Side-chain changes in a minibinder against a putative gamma-glutamylcyclotransferase

The starting design is a helical minibinder of 80 residues, modelled with its fourth helix lying against a putative gamma-glutamylcyclotransferase from Pseudomonadota. All structures and all changes in binding described here are computed, and none has been confirmed by measurement.

Target sequence: MRFFFYGTLLDPDVTALVLGRRMAPGMFQRAILPGHARWRVQGGSYPIVVPDARAEVVGAVVSGLSQRDIERLARYEGPGYRIAPLKVKLGGVTTVVSVFEPVKSRLQPSRDVWDLHQWQLQAKRAFISRVRAALSAPPAYSRP

Starting design: MEAARRALRLFIRFARSGGEREFAEVSDEVARLLSRLSDEEAERVFDEAFEEFQRENPRAGIEEIASLMAYLYRRRRRAR

Computed backbone of the complex, before any changes:
């Protein structure tokens, strides 16, 4: 199963933290989501994509994910997201891949275009600290 | 520190509303209150709000929670 990433998972440090290992750069392949724009969500530092016929979003398709990798990504995204099909341009060819999409989202776009480089400069340090803390918390143990 | 705690809790509730709220105005007010705190004080307020948010929103994903706190941290820095 191949997944399209358009937000914080484009950052290799975020991906390594979430998946528990550094992924080879060749596993990320540049892809384009046509007919959409990428904005920062209101009240957050991560993006949302919305339909916009005059725009496109540059992201990446990631291959080679195990079942456990997908489970880790699902925990990162949370139960408010579902796996859905998405058409992207990969090497100029329309290709169906998977994406985590909100099931019933109250998220609203801000008026700020979301840019990976700006996020890395302005938000990444604090974001990574909170992700690391959340992943270090002990899982709930089965109890008799 | 109590005013900042109240304002941050209120902001988190508005961030979850999803409406056409004027997040900029609420966010600016919260950032102004947080900007009066030392870095150590602000981190304590963020940690407390983060724990409370998780208790109230057990279905929220790690990305959403971490992003909310990172956004507010950035807004605080710009307000100082």
């Amino acid at each position: 199963m191949r997944f399209f990433f358009y937000g914080t998972l484009l950052d290799p440090d975020v991906t390594a933290l979430v998946l528990g290992r550094r992924m080879a750069p060749g596993m990320f392949q540049r892809a384009i989501l046509p007919g959409h724009a990428r904005w920062r969500v209101q009240g957050g530092s991560y993006p949302i994509v919305v339909p916009d016929a005059r725009a496109e979003v540059v992201g990446a398709v990631v291959s080679g994910l195990s079942q456990r990798d997908i489970e880790r990504l699902a925990r990162y995204e949370g139960p408010g997201y579902r796996i859905a099909p998405l058409k992207v341009k990969l090497g100029g060819v329309t290709t169906v891949v998977s994406v985590f999409e909100p099931v019933k989202s109250r998220l609203q776009p801000s008026r700020d275009v979301w840019d990976l480089h700006q996020w890395q400069l302005q938000a990444k340090r604090a974001f990574i600290s909170r992700v690391r803390a959340a992943l270090s918390a002990p899982p709930a143990y089965s109890r008799p | 520190m109590e005013a900042a705690r109240r304002a941050l809790r209120l902001f988190i509730r508005f961030a979850r509303s999803g409406g056409e709220r004027e997040f900029a105005e609420v966010s600016d007010e919260v950032a102004r209150l947080l900007s009066r705190l030392s870095d150590e004080e602000a981190e304590r307020v963020f940690d407390e709000a983060f724990e409370e948010f998780q208790r109230e929103n057990p279905r929220a994903g790690i990305e959403e929670i971490a992003s909310l706190m990172a956004y507010l941290y950035r807004r605080r820095r710009r307000a100082r």

Early in helix 4, binder I62 nestles among target R75, Y76, V131, A134 and L135, while binder E63 hydrogen-bonds to target T8. Binder A66 and A70 face the target helix that carries F127, and binder S67 and Y71 meet the target loop from G43 to Y46. From helix 3, binder E43 and D47 form salt bridges with target R130. This design is the first baseline, and each mutant is built on and compared with the best design so far.

1. As a variant of the baseline, A66K is predicted to be a weaker binder. The alanine in helix 4 rests against target F127 and R130, whereas the lysine mutant cannot be placed reliably on the target. A long, positive side chain probably lacks room here and may be repelled by R130. Alanine stays.

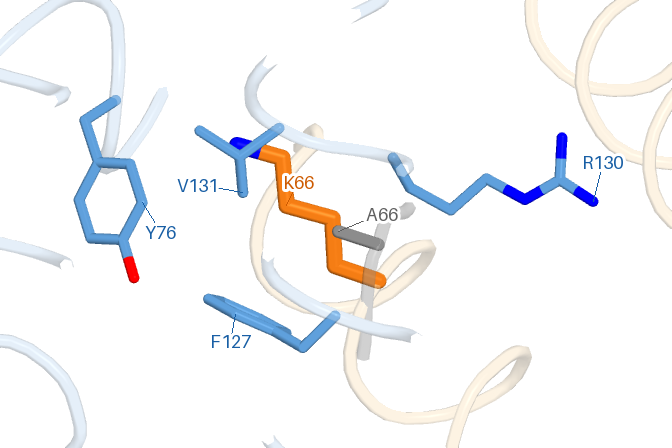
A66K laid onto the earlier pose, with the old side chain in gray, the new one in orange and target Y76, F127, R130 and V131 in blue. Throughout, dashed lines are the polar contacts of just the one model drawn; the discussion ignores those that don't recur across predictions.

2. In this binder, S17E is not expected to alter binding appreciably. The loop serine only grazes target R106, and glutamate finds no lasting partner. An opposite charge nearby does not guarantee a salt bridge, and the baseline is unchanged.

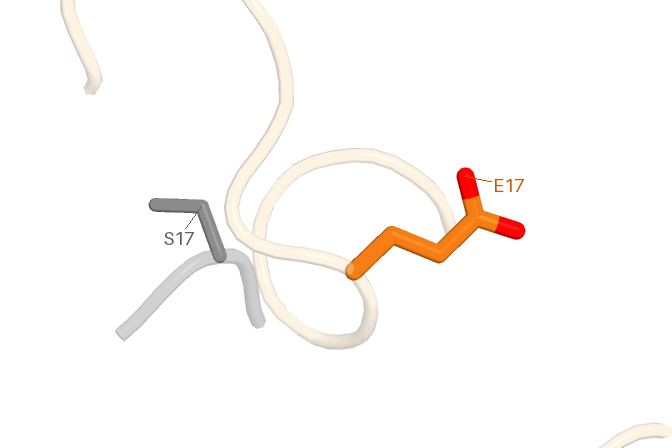
S17E, with no target residue close enough to be drawn.

3. I'd call E63D a predicted loser for binding the target. In helix 4, glutamate hydrogen-bonds to target T8, lies against Y46, Y76 and F127, and shares a backbone hydrogen bond with Y76. The mutant yields no dependable model of the complex. Aspartate keeps the charge but is one methylene shorter, which suggests that reach matters here. Glutamate is retained.

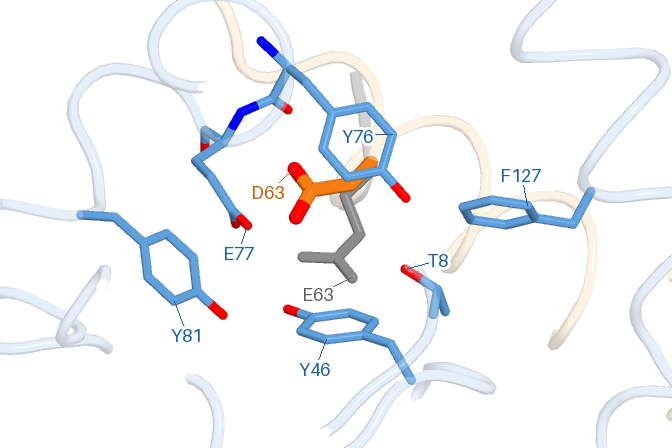
E63D among target T8, Y46, Y76, E77, Y81 and F127.

4. Introduced into this binder, G19L is a neutral change for computed binding. Neither glycine nor leucine at this loop position keeps in contact with the target, so the added hydrophobic surface apparently has nothing to cover. The mutation is not carried forward.

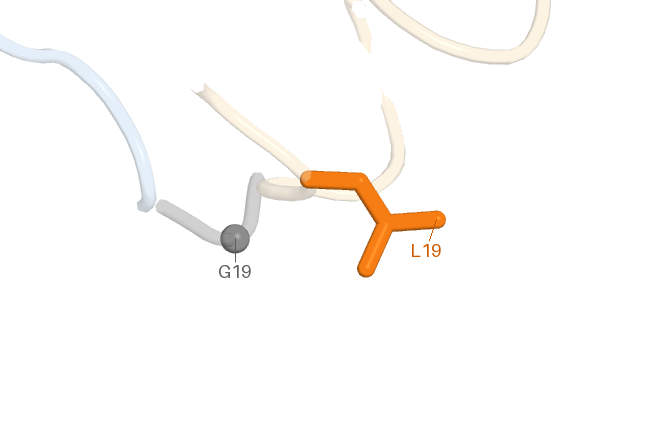
G19L, with the old binder laid onto the new pose and no target residue near enough to show.

5. S67G is predicted to bind the target more strongly than the baseline. The serine in helix 4 hydrogen-bonds to target S45 and to the backbone of S45 and Y46, and it touches Y46 and F127. Glycine gives up these contacts and bonds to S45 through its own backbone. Removing the side chain may let the helix and the target loop meet more comfortably, main chain to main chain. S67G joins the baseline.

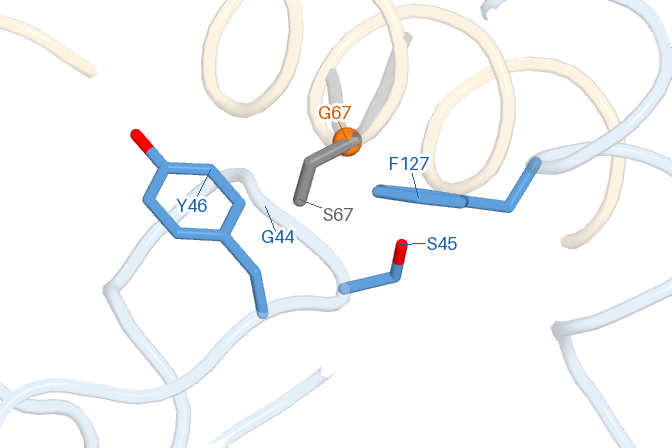
S67G beside target G44, S45, Y46 and F127.

6. In this binder, E20Y + I62F reduces predicted binding. In helix 2, position 20 trades contact with target R111 for contact with V41. In helix 4, phenylalanine keeps most of the isoleucine's neighbours but loses target V131, while the backbones of binder P58 and A60 gain hydrogen bonds to target R75. The flat ring may fit less well than a branched side chain, but the effects of the two mutations cannot be separated. Neither is kept.

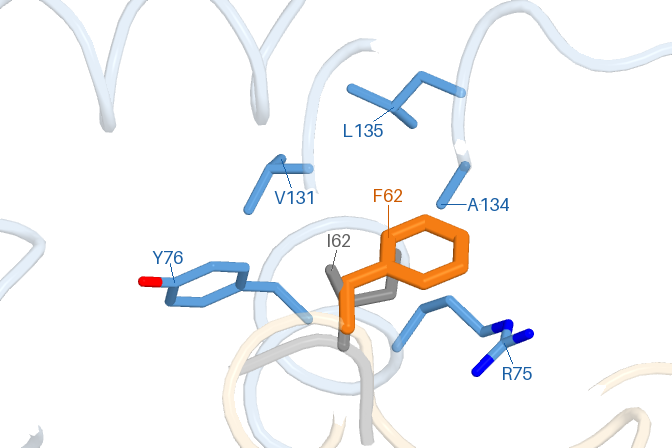
I62F among target R75, Y76, V131, A134 and L135.

7. I'd call F50E + R74E a predicted winner, and by a wide margin. In helix 3, F50 has no steady partner on the target, whereas E50 forms a salt bridge with target R130. In helix 4, both arginine and glutamate at 74 lie against target Q122. Binder F11 gains contact with target G43, and a backbone hydrogen bond to target S45 appears at binder Y71 as one is lost at G67. Added negative charge plausibly suits a target surface bearing R130 and R40, although neither mutation can be credited alone. Both enter the baseline.

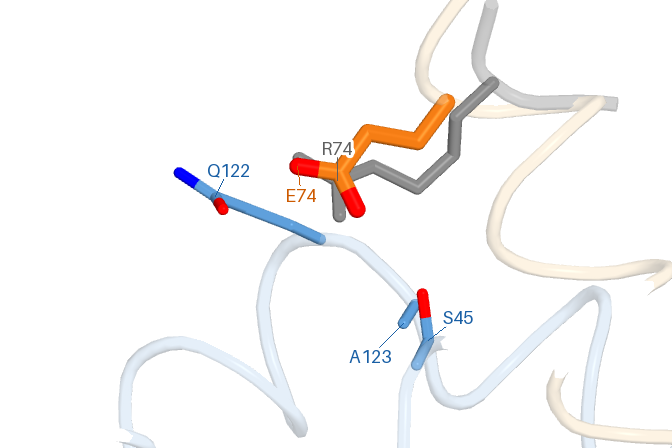
R74E with target S45, Q122 and A123.

8. Introduced into this baseline, A66F is a large setback for modelled binding. Alanine now touches only target F127, while phenylalanine also reaches R130, V131 and A134. However, binder I62 loses target A134 and L135, and binder E63 loses target F127. The ring seems to gain its contacts by prying its neighbours away. As with lysine, the likely problem is bulk, and alanine stays.

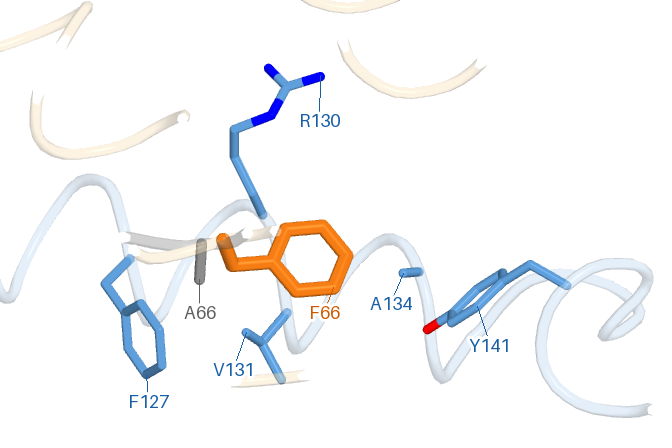
A66F with target F127, R130, V131, A134 and Y141.

9. As a variant of the baseline, A70G is computed to be a weaker binder. The alanine in helix 4 sits against target A126 and F127. Glycine merely brushes A126, and binder Y71 loses its backbone hydrogen bond to target S45. The methyl group probably fills useful space and steadies the helix, so the benefit of glycine at 67 does not extend to the next turn. A70 is retained.

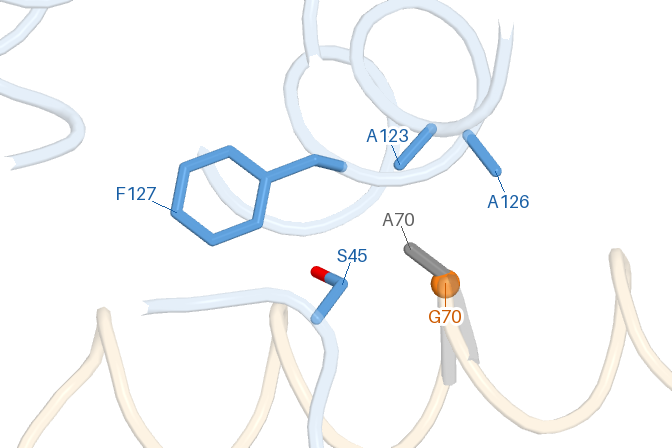
A70G with target S45, A123, A126 and F127.

10. In this binder, I62E sharply reduces predicted binding. Isoleucine occupies a largely nonpolar patch formed by target Y76, V131, A134 and L135, with R75 alongside. The mutant has no trustworthy bound arrangement. The likely cost is stripping water from a carboxylate to set it among hydrophobic groups, and the mutation is dropped.

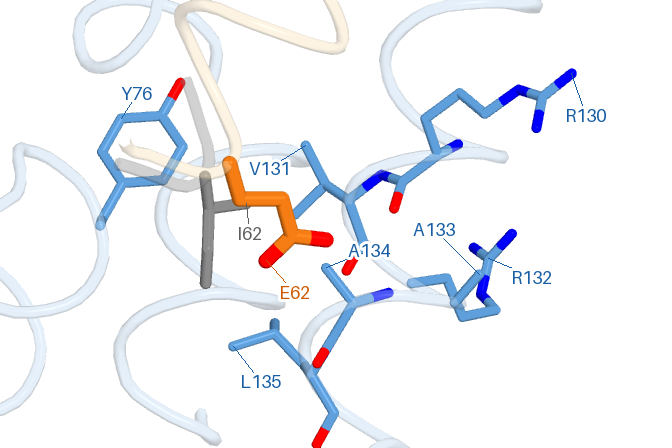
I62E laid onto the earlier pose, with target Y76 and the stretch from R130 to L135.

11. I'd call I62K + L68R a heavy loser in predicted binding. Both sites are in helix 4, where I62 fills the nonpolar patch and L68 only skims target G43 and G44. The double mutant cannot be positioned with confidence. Given I62E, a charge at 62 is the likelier cause, but L68R may contribute. The baseline stands.

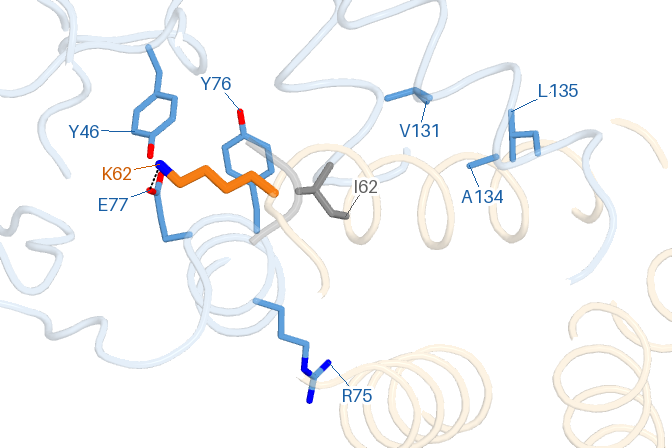
I62K with target Y46, R75, Y76, E77, V131, A134 and L135.

12. Introduced into this binder, R59H is predicted to be neutral. The loop arginine rests on target P79 and hydrogen-bonds to its backbone. Histidine keeps the contact without the bond, and binder F11 slips off target G43. The arginine's hydrogen bond appears to be worth little, but with no gain from the change, R59 stays.

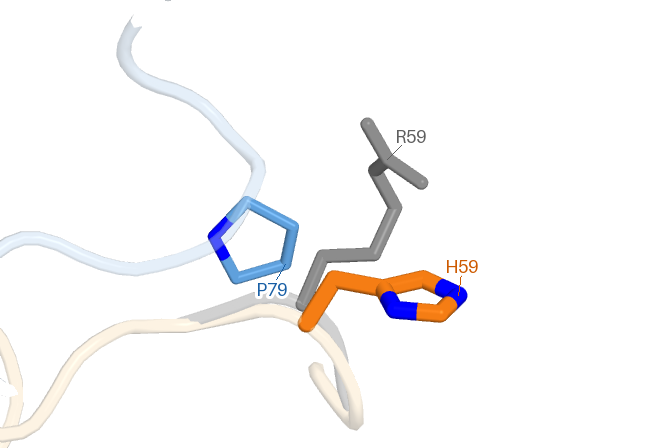
R59H beside target P79.

13. R16D is expected to bind more weakly than the baseline. Here the loop arginine lightly touches target R106, L107 and Q108, and aspartate makes no persistent contact. Binder E64 gains a salt bridge with target R106, while binder F11 loses target G43. These shifts do not readily explain the result, since R59H loses the same F11 contact without penalty. Arginine is kept.

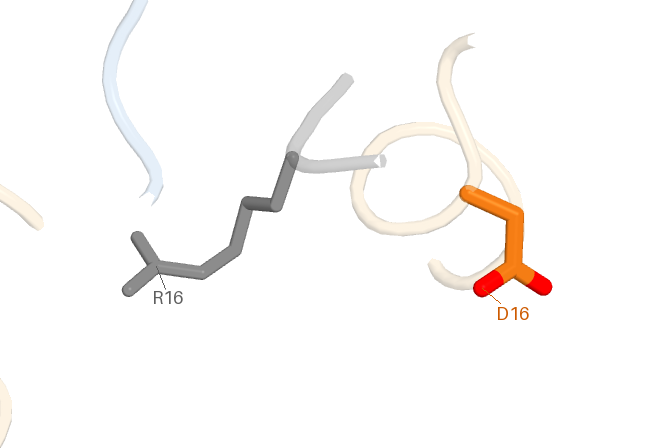
R16D, with the old binder laid onto the new pose and no target residue within drawing range.

14. In this binder, E20D + I62K greatly reduces computed binding. In the baseline, binder E20 forms a salt bridge with target R111 and binder I62 fills the nonpolar patch. No reliable complex emerges for the mutant. The shorter acid might miss R111, but the large loss in every mutant with a charge at 62 points more toward the lysine. Neither mutation is kept.

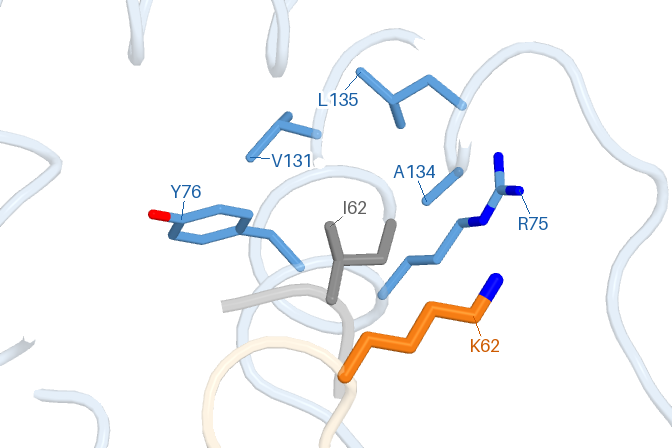
I62K laid onto the earlier pose, with target R75, Y76, V131, A134 and L135.

15. I'd call R59D neutral for predicted binding. The arginine's contacts with target P79 give way to a backbone hydrogen bond with target G80 and a salt bridge with R106. The exchange may be roughly even, and together with R59H it suggests a tolerant loop position. The baseline is unchanged.

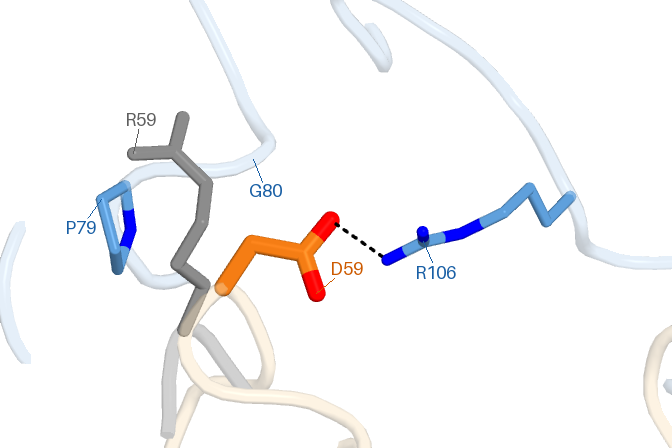
R59D with target P79, G80 and R106.

16. Introduced into this binder, F11S is a setback for modelled binding. Phenylalanine reaches from helix 1 to target G43, whereas serine has no stable contact. Binder G18 and G67 gain backbone hydrogen bonds to target Q42 and S45, respectively, and binder Y71 loses its bond to S45. The ring may both cover the target loop and support the binder's own fold. F11 stays.

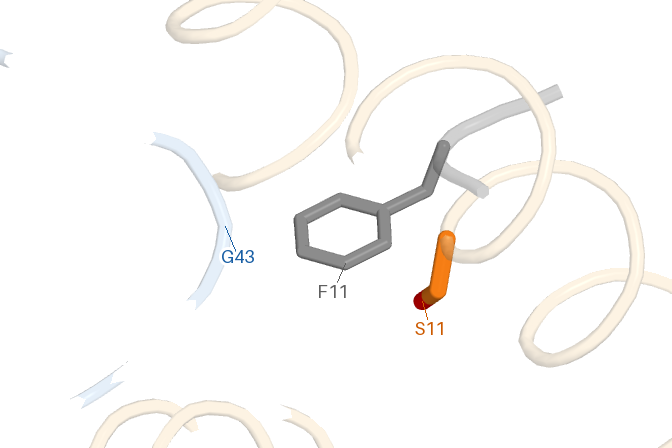
F11S beside target G43.

17. As a variant of the baseline, F14L is predicted to be a stronger binder. The phenylalanine in helix 1 makes only glancing contact with target Q42, but with leucine the binder backbone hydrogen-bonds to that residue. A smaller side chain that is still hydrophobic may let the helix settle against the loop. F14L joins the baseline.

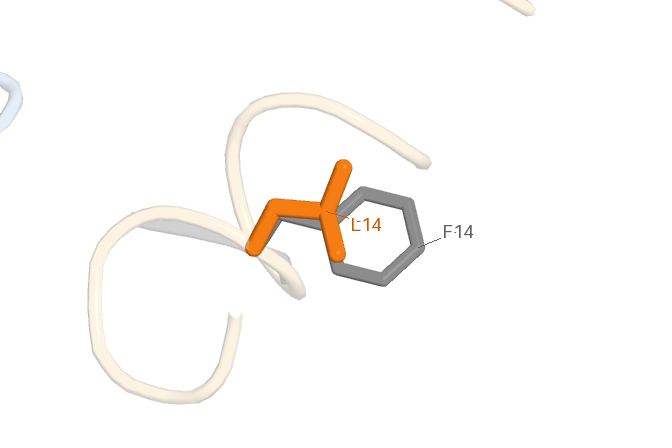
F14L, with no target residue close enough to be drawn.

18. In this binder, E43D leaves predicted binding about the same. Although E43 in helix 3 pairs with target R130 in the starting design, it has no regular target contact in this baseline, and neither does aspartate. Binder Y73 gains a hydrogen bond to R130 without evident benefit. The mutation is not adopted.

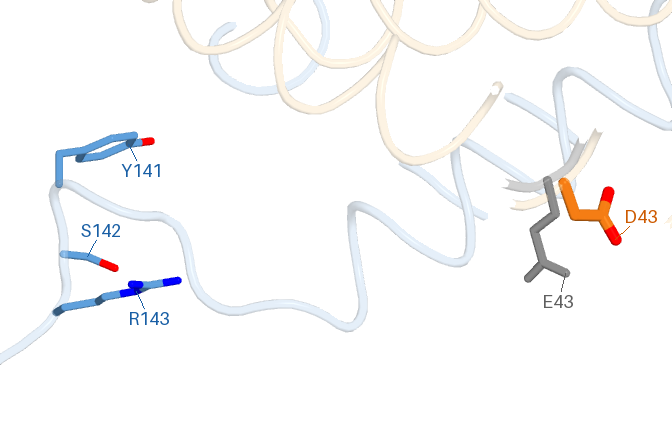
E43D with target Y141, S142 and R143.

The best design overall carries F14L + F50E + S67G + R74E. It is predicted to bind far better than the starting design, and its interface is modelled with confidence.

Final design: MEAARRALRLFIRLARSGGEREFAEVSDEVARLLSRLSDEEAERVFDEAEEEFQRENPRAGIEEIAGLMAYLYERRRRAR

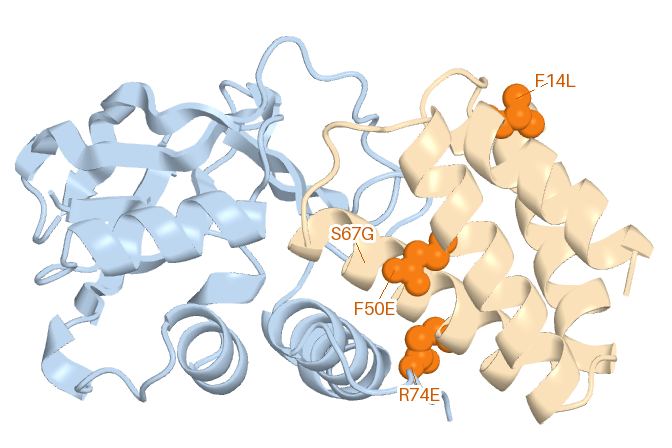
The whole final complex, with the target in pale blue, the binder in pale orange and the side chains that differ from the start as orange spheres.

The predictions favor an interface carried by binder helix 4. Position 62 suits a branched hydrophobic residue, isoleucine, against target Y76, V131, A134 and L135, and position 63 suits the full length of glutamate, which reaches target T8. The middle of this face does best with small residues: alanine at 66 and 70 against target F127, and glycine at 67 against target S45.

Around that helix, the predictions favor binder F11 and L14 beside target G43 and Q42, and arginine over aspartate at binder position 16. They also favor glutamates at 50 and 74, tested only as a pair, facing target R130 and Q122. Binder positions 17, 19, 43 and 59 tolerate the replacements tried. The changes to avoid are a charge at 62, a shorter acid at 63, bulk at 66, and loss of the methyl group at 70 or the ring at 11. In these models, a side chain that leaves its neighbours well seated can do more than one that makes extra contacts of its own.